Mutating a nanobody against holo-[acyl-carrier protein] synthase

A tryptophan sits on a strand of the Bacillaceae enzyme holo-[acyl-carrier protein] synthase, in a site it shares with tyrosines, asparagines and a leucine. Our binder for this site is a nanobody. All structures and binding outcomes here are predictions from computer models, not measurements.

Target sequence: MIMGIGIDITELERWHDNKVSRKVFTHSELQWCKGEPDKYAIIWSIKEAVVKALGTGFRNNITWRDIEVINYQNNYLVKLSENVMNTFKINYNRDVFWVNVTKTNDMVLAQVIWERY

Starting nanobody: QVQLQESGGGLVQAGGSLRLSCTASGRTDILVYMGWFRQAPGKEREFVATVNLVLDSTDYADSVKGRFTISRDNAKNTVYLQMNSLKPEDTAVYYCAATYSLRIFTLSNINYWGQGTQVTVSS

Predicted structure:
């Protein structure tokens, strides 16, 4: 059953100046990005799409660091904080967050589908 | 290709404990889940416990919640199943299982199986 869908688009120009915030990105995300603007744009857009798929915005005290994006063998996985997991009753052996990213010269599009089995 | 080797099975009295180990070798970098299924004589293979190696989460069958604990040692590519408060109903061949699937840990999604280790719980 599809529980939610989220789509986000961000402009690559926004990320050229490496305006990186520890309030948005986890240490693991910063280490993966290593200053590459395209990677910051990708991580940001996925987080936005996840929040939209959850359908809550920033209600329930959800912050950007509650959503961690992991690149694993050319796939993007979503690791959620205990707060988010408890709020939405998420279990990774039941809930899957499908992530697709498309990049053009100018923009990154992230698409997230939250499926529950 | 991935190979799985279980160890730690045996005979134990009801109320006792056992710890199973499963070591993965080969292309272990592709794995998303590792875990355990079990099969009693005349029954279908059933889910016991799993760990998501990427998202660092665990799940258990209802029948073993509170009694069994799955854990891992990433340096050794090994998962463990600590089985406490064992019952005669826990008697089965326990199979280590692994998958590179991004879906969920179910029989239809398992890519690699161990040979199994017998656990026998006497009353």
């Amino acid at each position: 059953m599809i529980m939610g869908i989220g789509i986000d688009i961000t402009e690559l120009e926004r990320w050229h100046d490496n305006k990186v915030s520890r309030k948005v990105f986890t240490h693991s995300e910063l280490q993966w990005c290593k200053g590459e603007p395209d990677k910051y744009a990708i991580i940001w857009s996925i987080k936005e799409a996840v929040v939209k798929a959850l359908g809550t915005g920033f209600r329930n005290n959800i912050t950007w660091r509650d959503i961690e994006v992991i690149n694993y063998q050319n796939n993007y996985l979503v690791k959620l904080s205990e707060n988010v997991m408890n709020t939405f009753k998420i279990n990774y052996n039941r809930d899957v967050f499908w992530v697709n990213v498309t990049k053009t010269n100018d923009m990154v599009l992230a698409q997230v589908i939250w499926e529950r089995y | 290709q991935v190979q799985l080797q279980e160890s730690g099975g045996g005979l134990v009295q009801a109320g006792g404990s056992l710890r199973l180990s499963c070591t993965a070798s080969g292309r272990t970098d592709i794995l998303v889940y590792m875990g355990w299924f079990r099969q009693a004589p005349g029954k279908e293979r059933e889910f016991v416990a799993t760990v998501n190696l990427v998202l660092d989460s665990t799940d258990y069958a209802d029948s073993v919640k509170g009694r069994f604990t799955i854990s891992r040692d990433n340096a050794k590519n090994t998962v463990y199943l600590q089985m406490n408060s064992l019952k005669p109903e826990d008697t089965a061949v326990y199979y280590c299982a692994a998958t590179y699937s991004l879906r969920i840990f179910t029989l239809s999604n398992i890519n690699y199986w161990g040979q199994g280790t017998q656990v026998t719980v006497s009353s």

Numbering is sequential along each chain, with no antibody scheme applied. Every mutation is in the nanobody, and each design is compared with the parent sequence, meaning the best one so far.

1. What does D59F + I104V do to CDR2 and CDR3? Result: predicted binding is reduced. In the parent, Asp59 hydrogen-bonds to the target's Asn91 and Asn93, while Ile104 rests against its Asn93, Arg94 and Tyr117. Phenylalanine cannot make those bonds and valine has less reach, so either could matter. The model finds no reliable pose.

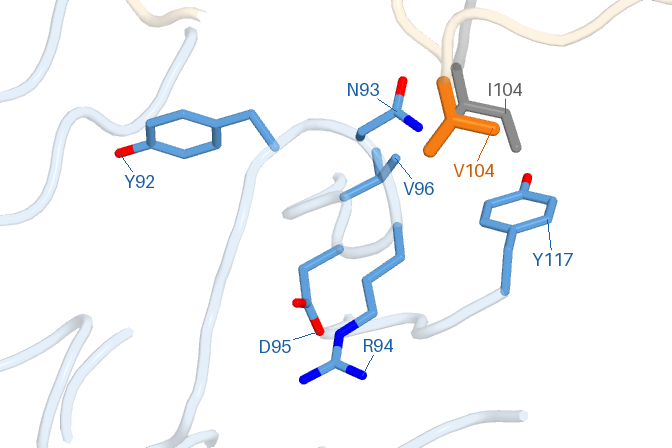
I104V near the target's Asn93, Arg94 and Tyr117, with the old side chain gray, the new one orange and target residues blue. Only one of the repeated predictions is pictured each time, with dashes for its possible hydrogen bonds; the discussion ignores those that don't recur across predictions.

2. How does L102P, in CDR3, fare? Result: it underperforms badly in silico. Leu102 lies against the target's Asn75, Leu77 and Trp98, a largely nonpolar strand surface that suits leucine. Proline is shorter and constrains the backbone, which may be why no convincing complex forms.

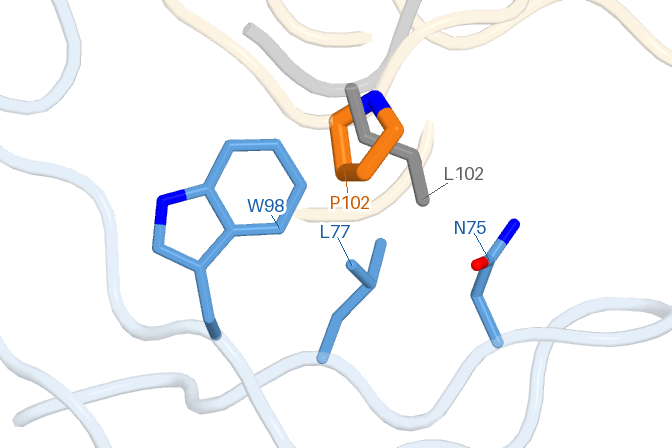
L102P beside the target's Asn75, Leu77 and Trp98.

3. What follows from V54I + L55K in CDR2? Result: a large predicted loss. Val54 touches the target's Tyr72 and Leu77, and Leu55 its Leu77, Lys79 and Tyr92. The new pose is uncertain. A positive charge beside Lys79 could be unfavorable, as could the extra bulk of isoleucine.

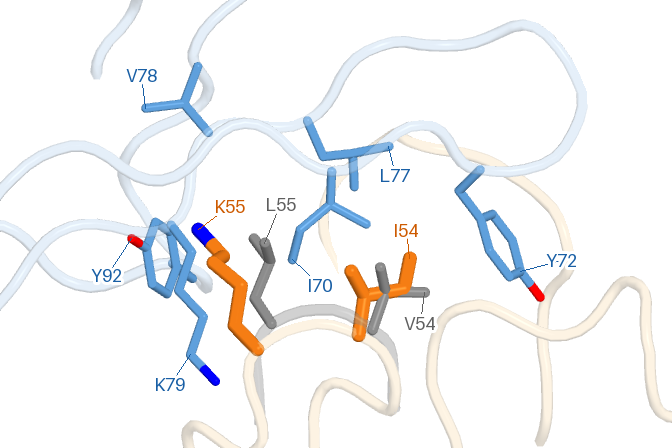
V54I + L55K laid onto the parent's pose, near the target's Tyr72, Leu77 and Lys79.

4. And L31M + L55R, spanning CDR1 and CDR2? Result: this design is predicted to bind far more weakly. Leu31 bonds to the target's Tyr72 through its backbone, which methionine could also do. Suspicion therefore falls on arginine replacing a nonpolar contact near Lys79, although there is no dependable pose to check.

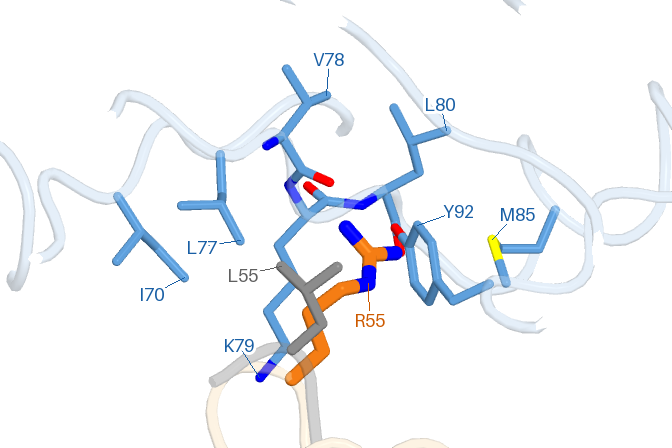
L55R laid onto the parent's pose, near the target's Leu77, Lys79 and Tyr92.

5. Where does L31I + I104S lead? Result: it is a poorer predicted binder, with no settled pose. Serine offers little to replace the packing of Ile104 on the target's Arg94 and Tyr117. Isoleucine, which branches close to the backbone, might also disturb CDR1 at position 31.

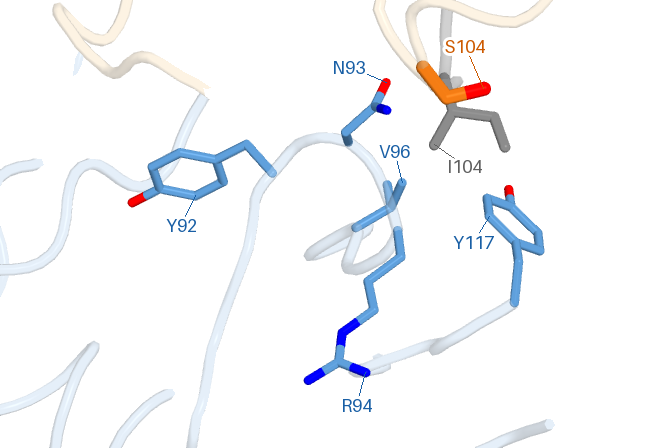
I104S near the target's Asn93, Arg94 and Tyr117.

6. What about the tyrosines of I30Y + L102Y? Result: predicted binding falls sharply. Ile30 only grazes the target's Tyr72 and Gln73, whereas Leu102 fits against Asn75, Leu77 and Trp98. A rigid ring may not match the space that leucine fills, but the model cannot place this complex, and either mutation could be responsible.

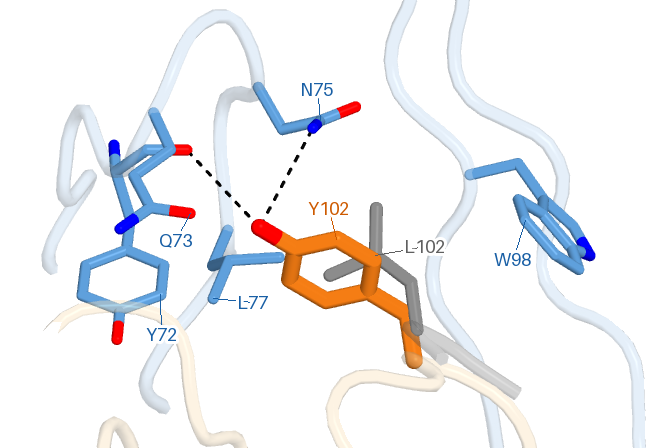
L102Y near the target's Asn75, Leu77 and Trp98.

7. How does CDR2 respond to L55Y + D56Y? Result: the design heavily underperforms in silico, and its pose is unresolved. Leu55 gives up its aliphatic fit on the target's Leu77, Lys79 and Tyr92, and Asp56, which just brushes Lys79, loses its negative charge. Adjacent rings may crowd this spot.

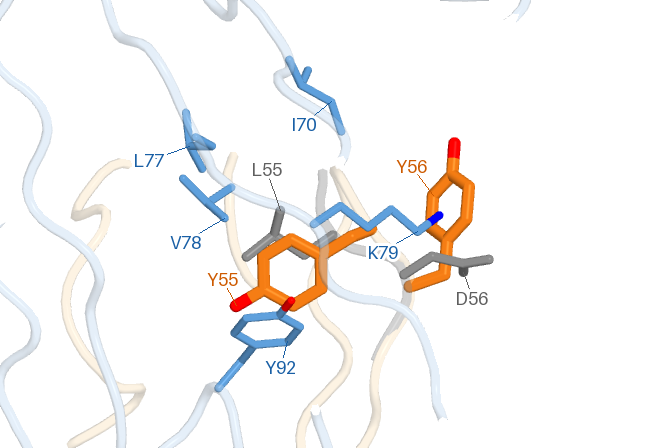
L55Y + D56Y laid onto the parent's pose, near the target's Leu77, Lys79 and Tyr92.

8. What does D59L do alone? Result: the predicted loss is large. Leucine resembles aspartate in shape but cannot hydrogen-bond to the target's Asn91 and Asn93. No trustworthy pose emerges, suggesting that this particular parent relies on those bonds.

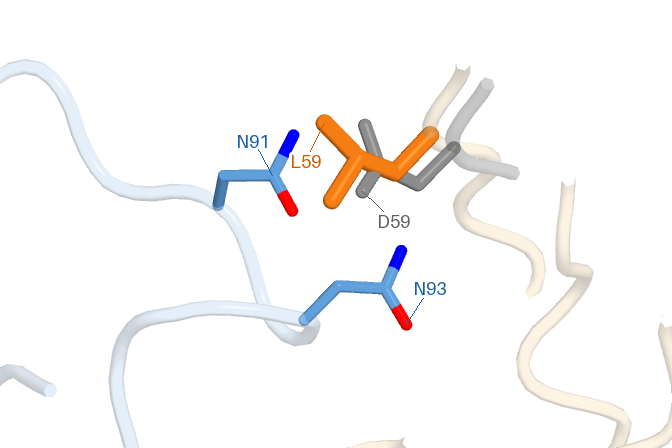
D59L beside the target's Asn91 and Asn93.

9. What comes of R103H + I104R in CDR3? Result: a large predicted gain, making this the new parent sequence. Arg103 packed on the target's Trp98 and Tyr117 and bonded to the latter, whereas His103 sits against Val96 and Trp98. Arg104 trades isoleucine's Arg94 contact for Val96, keeps Asn93 and Tyr117, and adds a hydrogen bond to the Asn93 backbone. A long side chain with a polar tip can both pack and bond, though neither mutation is tested alone. The binder's Leu102 also reaches Tyr72, and its Asp59 packs on Asn91.

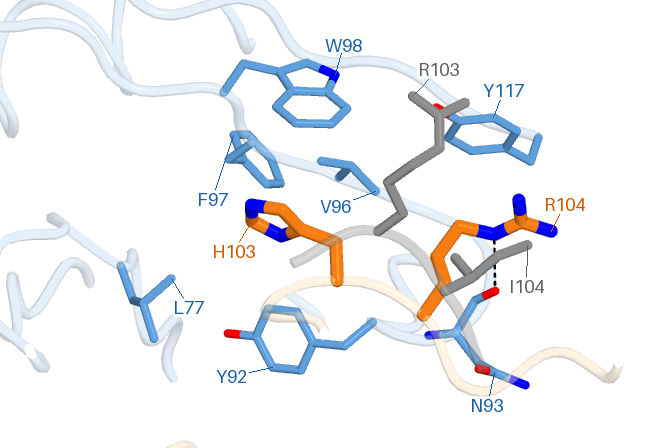
R103H + I104R among the target's Asn93, Val96, Trp98 and Tyr117.

10. How does L31I + V32K play out in CDR1? Result: it is a much poorer predicted binder. Lys32 lies on the target's Tyr72 as valine did, while position 31 loses its faint touch there. The binder's Leu55 gains a backbone bond to Lys79, but Asp29 loses its backbone bond to Tyr72, and Asp59 packing and the Arg104 bond at Asn93 disappear. The whole nanobody may have shifted.

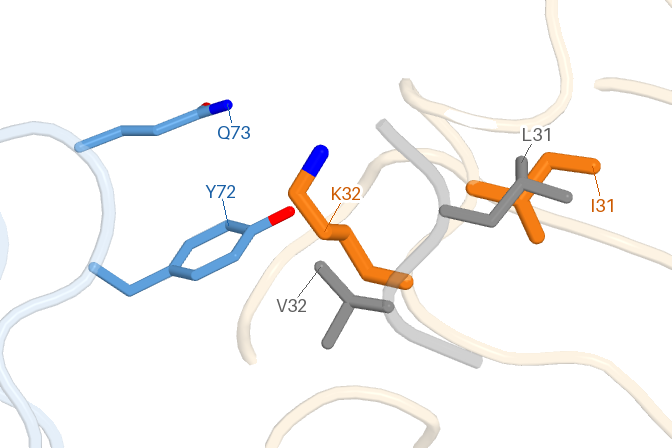
L31I + V32K near the target's Tyr72 and Gln73.

11. What is the effect of T106I in CDR3? Result: predicted binding is improved, and the mutation is carried forward. Neither threonine nor isoleucine holds a lasting target contact here, and the binder's Arg104 even stops packing on Asn93. The contacts do not explain the gain.

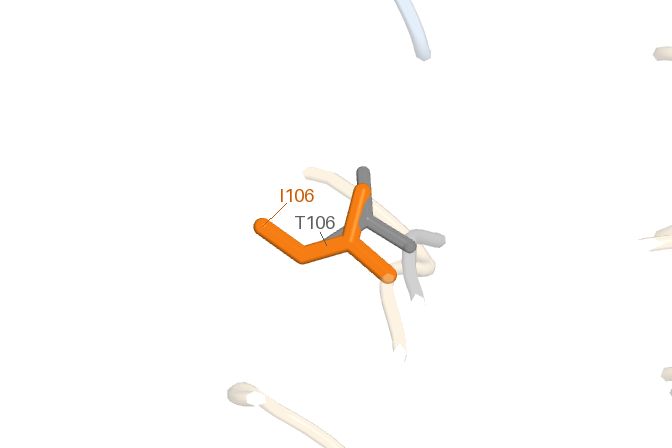
T106I, with no target residue close enough to draw.

12. What happens with R104P + N109G, also in CDR3? Result: the design is predicted to bind more weakly. Pro104 packs on the target's Asn93, Arg94, Val96 and Tyr117 but cannot supply arginine's bond to the Asn93 backbone. The binder's Leu102 gains Trp98, His103 exchanges Val96 for Tyr117, Val32 leaves Tyr72, and Asp59 stops packing on Asn91. The missing bond is a plausible cause, though Gly109, off the interface, could loosen the loop.

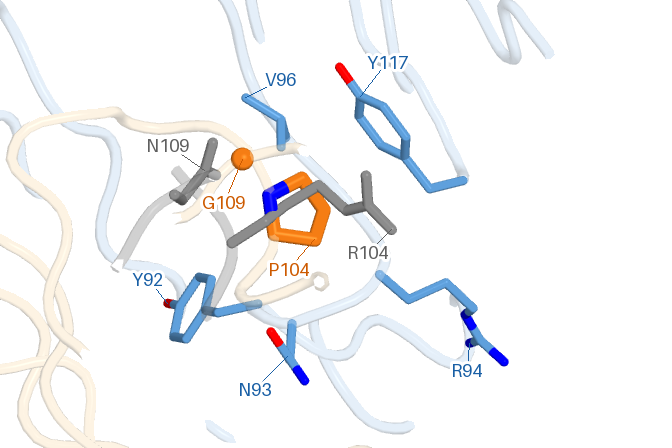
R104P + N109G, with the target's Asn93, Arg94, Val96 and Tyr117.

13. What does N111D, late in CDR3, bring? Result: a predicted loss. The mutation adds a negative charge with little change in shape. Neither side chain steadily touches the target, so the contacts offer no reason.

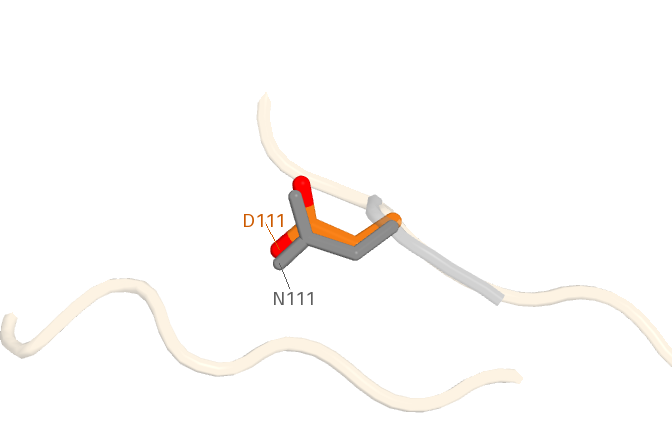
N111D, with no target residue in drawing range.

14. How does D59L + T99S do? Result: it outperforms in silico and becomes the parent sequence. Leu59 packs on the target's Asn91 and Asn93 without aspartate's bonds, and position 99 stays off the interface. The binder's Leu55 trades Tyr92 for Ile70 and gains a backbone bond to Lys79, Arg104 packs on Asn93 again, and the bonds from Asp29 to Tyr72 and Tyr33 to Tyr92 go. Compare design 8: the altered CDR3, Ser99 or both may be what makes leucine acceptable now.

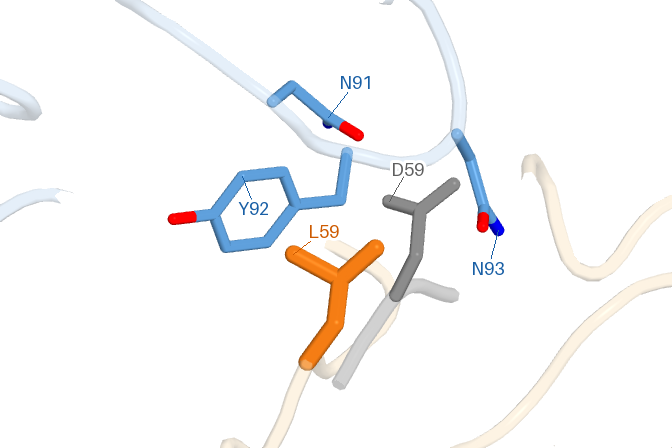
D59L beside the target's Asn91, Tyr92 and Asn93.

15. What about Y100E in CDR3? Result: predicted binding is essentially unchanged, and the parent stays. Swapping a ring for an acid is a big chemical step, but neither side chain keeps in contact with the target.

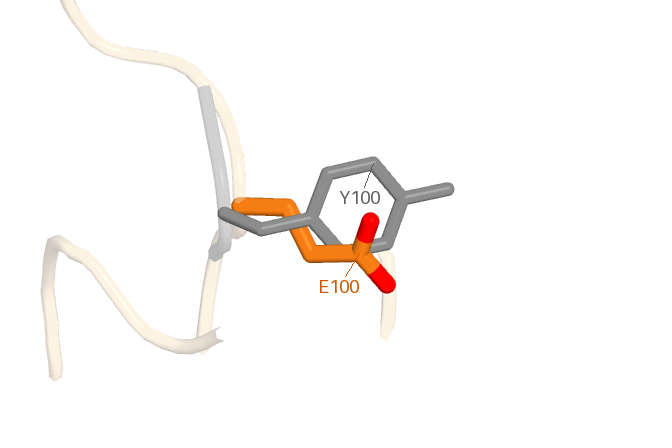
Y100E, with no target residue near enough to show.

16. And the pair Y100E + L102P? Result: predicted binding is greatly reduced. Leu102 spans the target's Tyr72, Asn75 and Leu77, while proline reaches only Leu77. The binder's Leu55 slips from Ile70 to Tyr92, and Ile106 loses a contact with Asn93 that it has in this parent. New CDR1 backbone bonds to Tyr72 evidently do not compensate. Since Y100E alone is neutral, proline is the likely cause.

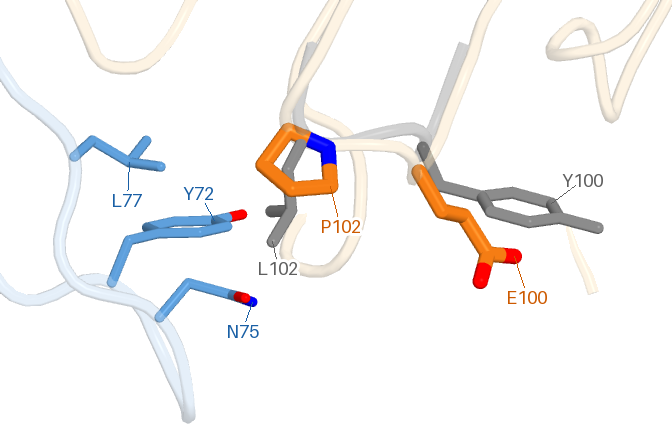
Y100E + L102P, with the target's Tyr72, Asn75 and Leu77.

17. How does V32A + L102P compare? Result: it underperforms in silico. Ala32 retains valine's contact with the target's Tyr72, and Pro102 touches Tyr72 and Leu77 but misses Asn75. The binder's Leu55 and Ile106 again lose Ile70 and Asn93, respectively, despite new CDR1 and CDR2 contacts with Tyr72 and Tyr92. Proline seems an incomplete substitute for leucine.

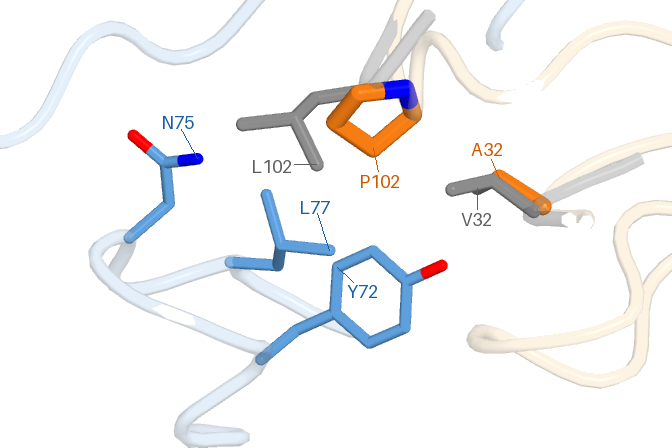
V32A + L102P near the target's Tyr72, Asn75 and Leu77.

18. What does V32A + Y33S do to CDR1? Result: the design is predicted to bind much more weakly, and no credible pose is found. Val32 rests on the target's Tyr72, while Tyr33 has no regular target contact in this parent. Ala32 is compatible with a pose in design 17, so Tyr33 may support the binder's own loops.

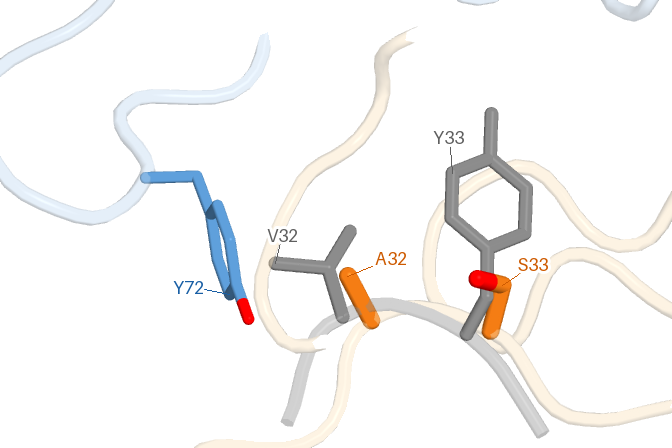
V32A + Y33S near the target's Tyr72.

The best overall is design 14, carrying D59L + T99S + R103H + I104R + T106I. It is a far better predicted binder than the start, with a confidently modelled interface.

Final nanobody: QVQLQESGGGLVQAGGSLRLSCTASGRTDILVYMGWFRQAPGKEREFVATVNLVLDSTLYADSVKGRFTISRDNAKNTVYLQMNSLKPEDTAVYYCAASYSLHRFILSNINYWGQGTQVTVSS

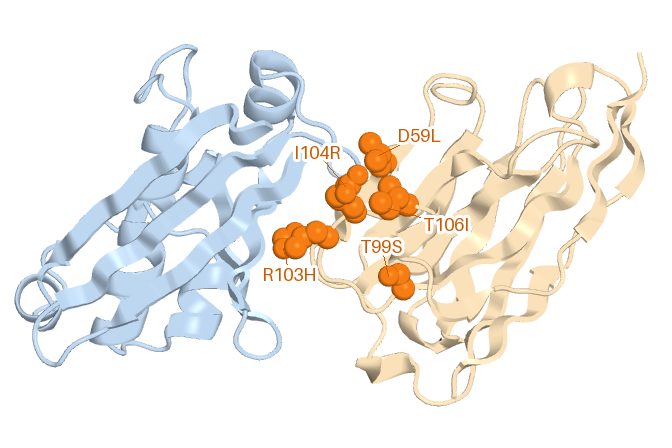
The final complex, with the target pale blue, the binder pale orange and side chains that differ from the start as orange spheres.

The predictions favor medium-sized aliphatic side chains on the target's strands: the binder's Leu102 across Tyr72, Asn75 and Leu77, Leu55 against Ile70, Leu77 and Lys79, and Val32 and Val54 on Tyr72. They also favor His103 on the target's Val96 and Trp98, paired with Arg104, which packs along Val96 and Tyr117 and bonds to the Asn93 backbone. That asparagine also meets the binder's Phe105 backbone, Ile106 and Leu59, though leucine at 59 is favored only in the later background.

The predictions argue against proline at 102. With less certainty, because these mutations come in pairs, they also disfavor tyrosine at 102, positive or aromatic residues at 55, short side chains at 104, lysine at 32 and serine at 33. Positions without steady contacts still deserve care: the models tolerate glutamate at 100 but penalize aspartate at 111.